# Mutating a minibinder against THEM4

The target is acyl-coenzyme A thioesterase THEM4 from Negativicutes.

Target sequence: MDKSLLNNNEYSWCFACGKDNPSGLHMRFEIDDDKCTAYFTPRREHQSYPGRMHGGLVAVLLDEVTGNYLFAKEGKPSYTAKIEIRYRQPLAIGEEVVCTGRELKRKGRMVEMQGTICKKDGTLLAECLSKMMIVDETPQPSRKLAAGEGEEE

Starting binder: QNEAEELLEALLDLLDSFEEDDDDADDAFMKLWEAYDTTDPSDDYDDFDEVFDRFVDLLEAKVAGDGDLVEKYAEYLEAKIEALLAAEQ

Predicted complex (target, then binder):
């Protein structure tokens, strides 16, 4: 069973991966111990200038592959606080690309992710550094402070 | 100068700014990320993970307007950071 967002009805309308969103990209993922990988082929409806994927949609690919890594590992959604993107070469309509998300640093629920989009031959097309915040369940401050976080420390 | 000590002092200063009735939450989150940026990925101090988690909790409480919860997290954070500073000396 895929552990990604694809198997959760709450997210079935996600623009990037939701199965029920008719306008969505319908990304699919492979989750490894250290990365999330998506293979994606831009379609004509994703273009900006003829033959080129819209740069805003490239950002969606990067945001999703990094965010889906965290969801698969944590079982919790995350918010993108900041994403910095470098566009090196355009993504061509009809040419499959490899999107990869990897964790670079984590302090508690604050996580920095690296995203890359490459051609199959390894040519780097775009990349990002993304600051993500993992959403926790509702905190219980008196219980949380009493039950463990002070005792263990 | 010790990097851990500098981080802890910056976090204590940040905490002091949150205790004032300041509603600039965007600046507060930005400053927390700036403190995060100074950390080393190879650090294995579970205490820093807890400190950052409690800062996130404090900021979320501040955005929600829950003053009692803000005070509780702020008191916890101050005691925790001061204890960590003492251990660095």
């Amino acid at each position: 069973m895929d552990k990604s967002l694809l198997n959760n009805n709450e997210y079935s309308w996600c623009f990037a991966c939701g199965k029920d969103n008719p306008s969505g990209l319908h990304m699919r993922f492979e989750i490894d111990d250290d990365k999330c990988t998506a293979y994606f082929t831009p379609r004509r409806e994703h273009q900006s200038y003829p033959g080129r994927m819209h740069g805003g949609l490239v950002a969606v690919l990067l945001d999703e592959v990094t965010g889906n890594y965290l969801f698969a590992k944590e079982g919790k959604p995350s918010y993108t606080a900041k994403i910095e993107i470098r566009y090196r070469q355009p993504l061509a309509i009809g040419e499959e690309v490899v999107c990869t998300g990897r964790e670079l640093k984590r302090k508690g629920r604050m996580v920095e992710m690296q995203g890359t989009i490459c051609k199959k031959d390894g040519t780097l097309l775009a990349e990002c550094l993304s600051k993500m915040m993992i959403v926790d369940e509702t905190p219980q401050p008196s219980r949380k402070l009493a039950a463990g976080e002070g005792e263990e420390e | 100068q010790n990097e851990a000590e500098e981080l802890l002092e910056a976090l204590l200063d940040l905490l002091d700014s949150f205790e004032e009735d300041d509603d600039d939450a965007d600046d507060a989150f930005m400053k927390l990320w700036e403190a995060y940026d100074t950390t080393d990925p190879s650090d294995d101090y579970d205490d820093f993970d807890e400190v950052f988690d409690r800062f996130v909790d404090l900021l979320e409480a501040k955005v929600a307007g829950d003053g009692d919860l803000v005070e509780k997290y702020a008191e916890y954070l101050e005691a925790k950071i001061e204890a960590l500073l003492a251990a660095e000396q």

Every structure and outcome here is a computed prediction of the interface, not a laboratory measurement.

## 1. Y36→F

Consider Y36→F, in binder helix 2. The tyrosine rests against target K105, K107, M110 and E112, and its side chain hydrogen-bonds to the backbone of K105 and E112. Relative to the starting design, which is the current lead, predicted affinity is sharply lowered.

The variant has no reliable placement on the target. Phenylalanine lacks only the hydroxyl, so those hydrogen bonds may help seat this particular sequence. The mutation is dropped.

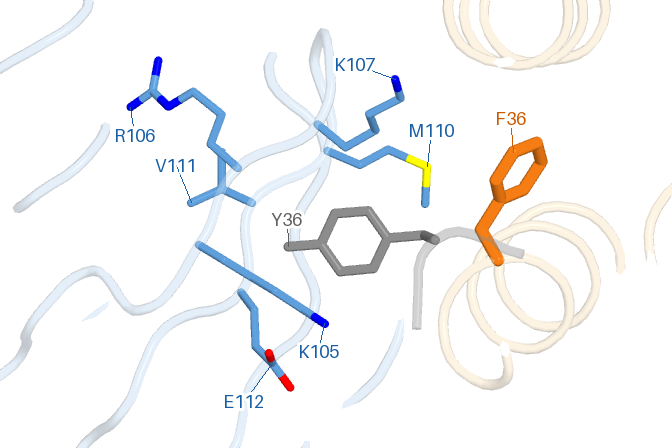
Y36→F near target K105, K107, M110 and E112, with the old side chain gray, the new one orange and target residues blue. Here and below, any dashes link polar atoms that lie close in one sampled model; the description keeps to bonds found in a majority of the models.

## 2. V56→I

Binder V56, in helix 3, touches target R109, M110 and M133. The V56→I variant gives a large loss of predicted affinity.

Isoleucine reaches the same residues, but binder D37 loses its backbone hydrogen bond to target K105, and binder F52 leaves target K107. The extra carbon may crowd a close fit and disturb the neighboring helix. Valine stays.

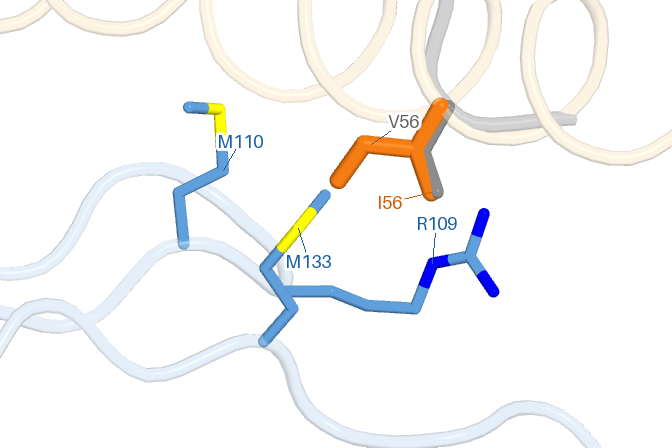
V56→I beside target R109, M110 and M133.

## 3. Y36→F and E50→D

This design pairs Y36→F, at the ring lying against target K105 and M110, with E50→D, at a helix 3 position lacking steady target contact. With both in place, the target is predicted to be engaged far worse than by the current lead.

No dependable binding mode emerges, as with Y36→F alone. Shortening the acid apparently offers no compensation, and neither mutation is kept.

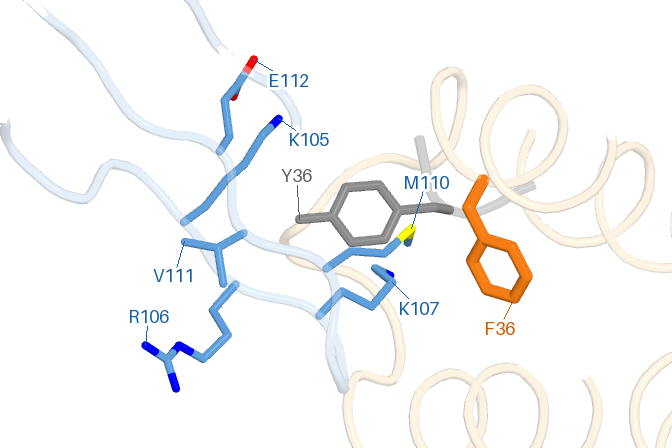
Y36→F from this pair, near target K105, K107, M110 and E112.

## 4. F29→E

Binder F29, in helix 2, leans on target M133. If F29→E is introduced, the predicted verdict for binding is essentially no change.

Glutamate still touches target M133, and binder L59 joins it there, while binder D37 loses its backbone hydrogen bond to target K105. Tolerance of such different chemistry suggests a partly exposed edge position. The current lead keeps F29.

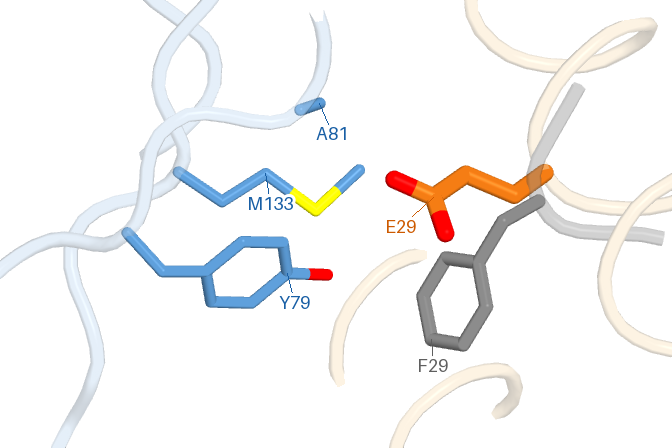
F29→E near target Y79, A81 and M133.

## 5. V56→I and E60→M

Consider V56→I with E60→M, both in helix 3. The valine contacts target R109, M110 and M133, and the glutamate forms a salt bridge with that arginine. Predicted affinity falls far below that of the current lead.

Isoleucine retains valine's partners, while methionine trades the salt bridge for contact with target V135. The binder shifts, its D53 now lying against target R109 and its D37 losing the backbone bond to target K105. Since V56→I is damaging alone, the cost of the missing charge is unclear. Both mutations are dropped.

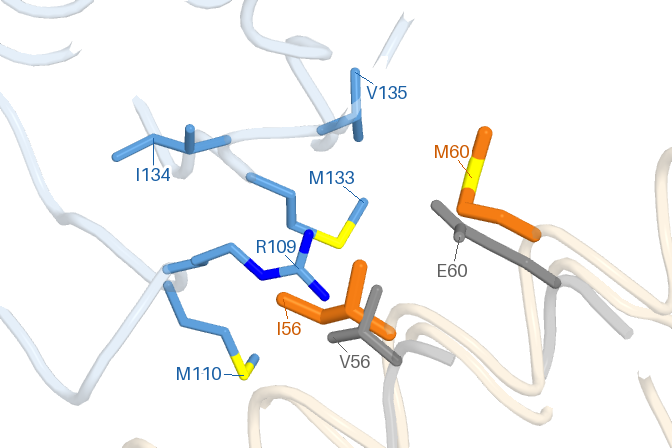
V56→I and E60→M near target R109, M110, M133 and V135.

## 6. P41→V

Binder P41 lies in the loop between helices 2 and 3, against target K105. The P41→V variant shows a steep loss of predicted affinity.

The complex is too uncertain to read contacts from. Proline restricts the backbone, so it may shape the loop for the hydrogen bonds that binder T39 and D40 make to target K105 and K107, respectively. Proline stays.

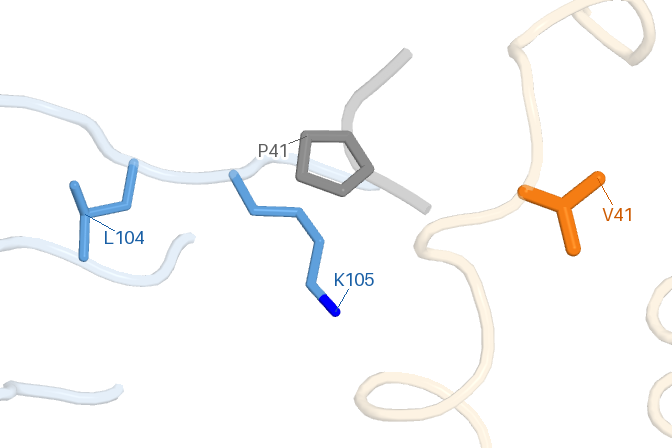
P41→V laid onto the earlier design's pose, beside target L104 and K105.

## 7. W33→I and P41→V

Binder W33, in helix 2, covers target A81, M110, K131, M132 and M133, while binder P41 meets target K105. With W33→I and P41→V in place, modelled engagement is much poorer than for the current lead.

The binder again finds no convincing position. Removing the broad indole plausibly hurts, but P41→V alone is enough to produce such a result. The pair is discarded.

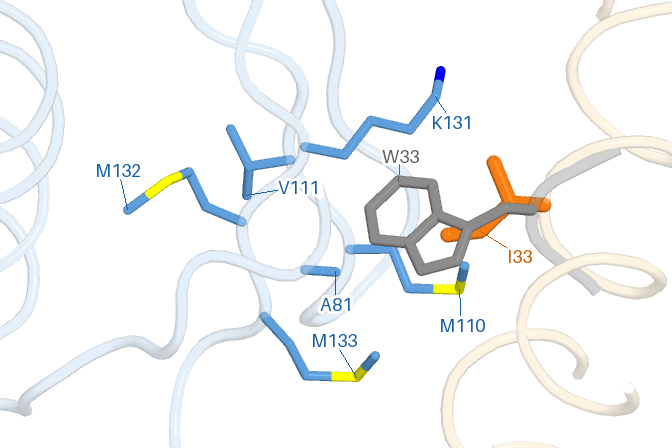
W33→I laid onto the earlier design's pose, near target A81, M110, K131 and M133.

## 8. W33→I and V56→I

Binder W33 and V56 reach target M110 and M133 from neighboring helices. If W33→I and V56→I are introduced, the prediction is severe impairment.

No trustworthy arrangement is found. Shrinking one side chain and enlarging the other may spoil the fit around the methionines, although V56→I already does poorly by itself. The starting design remains the current lead.

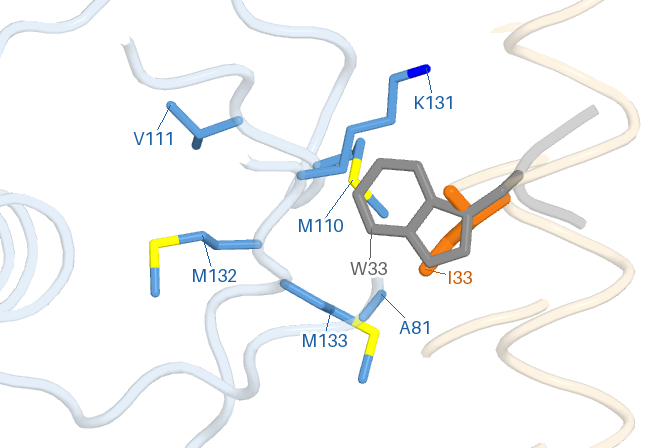
W33→I from this pair, near target A81, M110, K131 and M133.

## 9. F48→I

Consider F48→I, in helix 3, where the phenylalanine has no lasting contact with the target. Relative to the current lead, predicted affinity is raised.

Isoleucine makes no steady contact either. Elsewhere, binder R54 no longer sits close to the similarly positive target R109. Altered packing within the binder might ease that repulsion, but the contacts do not establish a cause. F48→I is carried forward in the new current lead.

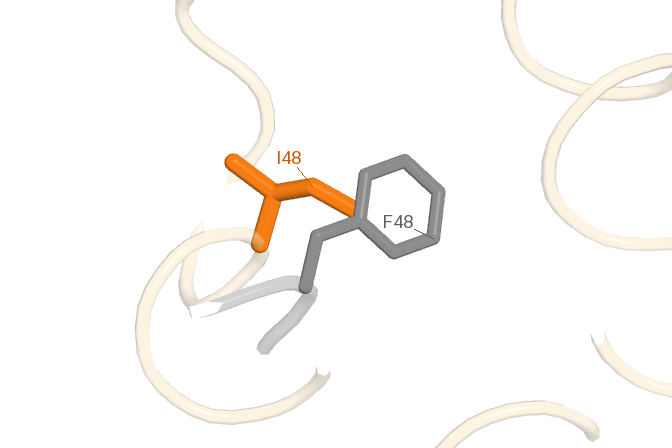
F48→I, with no target residue close enough to be drawn.

## 10. Y36→F and D49→N

Binder Y36 still hydrogen-bonds to the backbone of target K105 and E112. Binder D49, in helix 3, touches target K107 and G108 and bonds to the G108 backbone. The variant combining Y36→F and D49→N gives a gain in predicted affinity.

Phenylalanine loses the side-chain hydrogen bonds but keeps its backbone bond to target K105. It retains the tyrosine's packing partners and adds target R106 and V111. Asparagine preserves only the hydrogen bond to target G108.

The ring may now sit more snugly across the target's strands. Because Y36→F fares badly in the starting sequence, its effect seems to depend on binder I48, N49 or both, and neither new mutation can take sole credit. Both join the current lead.

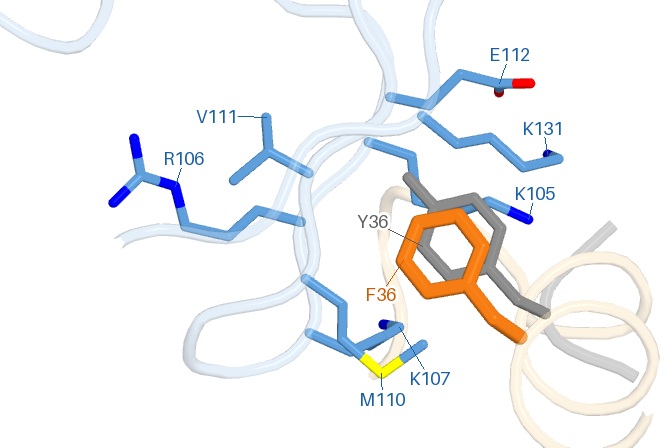
Y36→F near target K105, R106, K107, M110, V111 and E112.

## 11. F29→E

In the current lead, binder F29 only grazes target M133. With F29→E in place, the target is predicted to be engaged about equally well.

Glutamate settles against target M133, the binder shifts, and its Y76 loses contact with target L145. A neutral result in this background too suggests that the ring at position 29 contributes little. The mutation is not adopted.

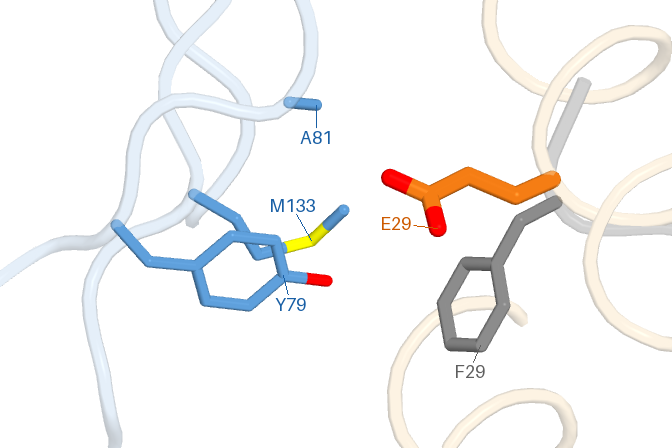
F29→E beside target Y79, A81 and M133.

## 12. W33→L

Binder W33 now spans target A81, M110, V111, K131, M132 and M133. If W33→L is introduced, binding is expected to be greatly impaired.

Leucine reaches only target K82 and K131. The binder moves, bringing its F29 onto target A81 and taking its Y76 off target L145. This design isolates position 33 and suggests that hydrophobicity is not enough: the patch appears to need the breadth of an indole. Tryptophan stays.

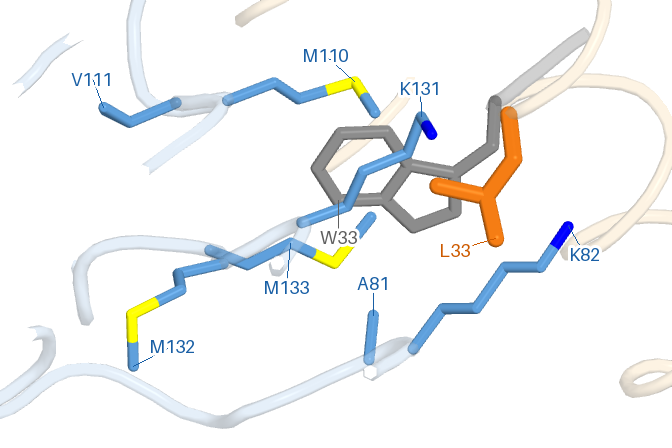
W33→L near target A81, K82, M110, K131 and M133.

## 13. W33→I and L77→I

Consider W33→I with L77→I. The tryptophan covers the target's methionine-rich patch, whereas binder L77, in helix 4, has no persistent target contact. Computed affinity is far lower than for the current lead.

Binder I33 touches only target K131. In the shifted complex, binder F29 meets target A81, binder F36 meets target K131, and binder Y76 leaves target L145. The resemblance to W33→L points toward the missing indole, though L77→I may contribute. Neither is kept.

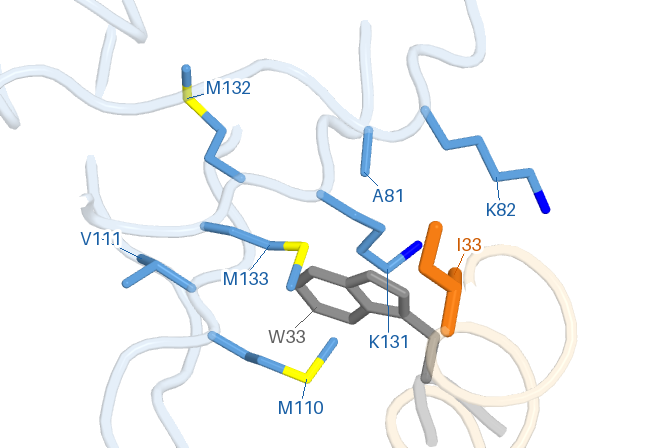
W33→I near target A81, K82, M110, K131 and M133.

## 14. F36→D and Y76→W

Binder F36 lies across target K105 to K107 and M110 to E112, and binder Y76, in helix 4, touches target L145. The variant with F36→D and Y76→W shows a large loss of predicted affinity.

Its placement is unresolved. Aspartate removes the ring and could repel target E112, while tryptophan may be too bulky for its site. These effects cannot be separated, and both mutations are dropped.

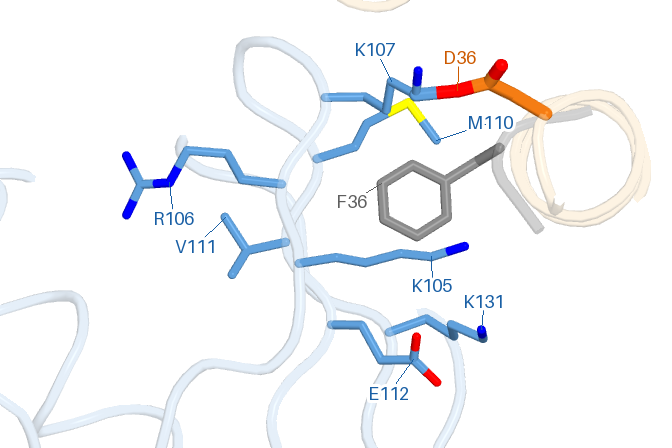
F36→D near target K105, K107, M110 and E112.

## 15. F36→L

This mutation alone replaces the binder ring resting on target K105 to K107 and M110 to E112. With F36→L in place, predicted engagement is far weaker than for the current lead.

No well-defined complex results. Leucine is nonpolar but smaller and branched, so it probably cannot cover these strands as a flat ring does. Phenylalanine stays.

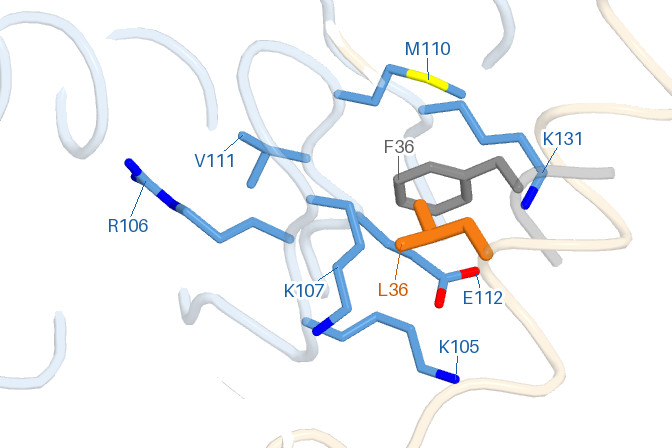
F36→L near target K105, K107, M110 and E112.

## The final design and what the target wants

The best overall is design 10, carrying Y36→F, F48→I and D49→N. It is predicted to bind far better than the start, with a confidently modelled interface.

Final binder: QNEAEELLEALLDLLDSFEEDDDDADDAFMKLWEAFDTTDPSDDYDDINEVFDRFVDLLEAKVAGDGDLVEKYAEYLEAKIEALLAAEQ

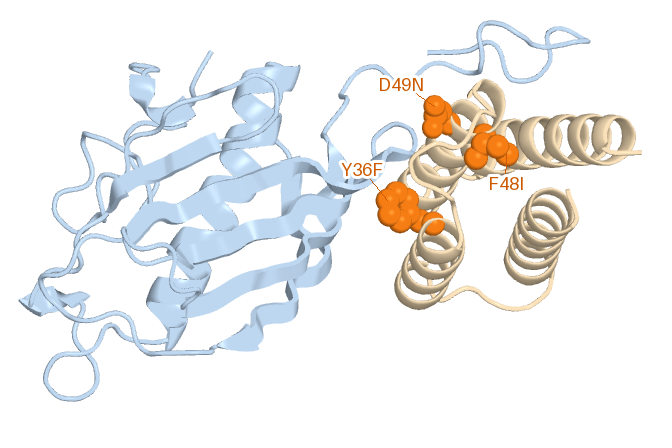
The final complex, with the target pale blue, the binder pale orange and the side chains that differ from the start as orange spheres.

The predictions favor broad aromatic side chains from helix 2 lying on the target's strands. Binder W33 covers the patch around target M110 and M133, and binder position 36 needs a ring beside target K105 to K107. Tyrosine is preferred there in the starting sequence, while phenylalanine works alongside binder I48 and N49. Even position 48, without steady target contact, matters.

Around these rings, the favored design keeps compact V56 against the target's methionines and P41 in the loop that hydrogen-bonds to target K105 and K107. Binder N49 bonds to the backbone of target G108. Binder D53, D57 and E60 form salt bridges with target R109, as binder D37 does with target K131, though no design isolates these acids. Binder position 29 accepts either phenylalanine or glutamate.

The predictions argue against smaller, nonaromatic side chains at binder positions 33 and 36, isoleucine at 56, and valine in place of the loop proline.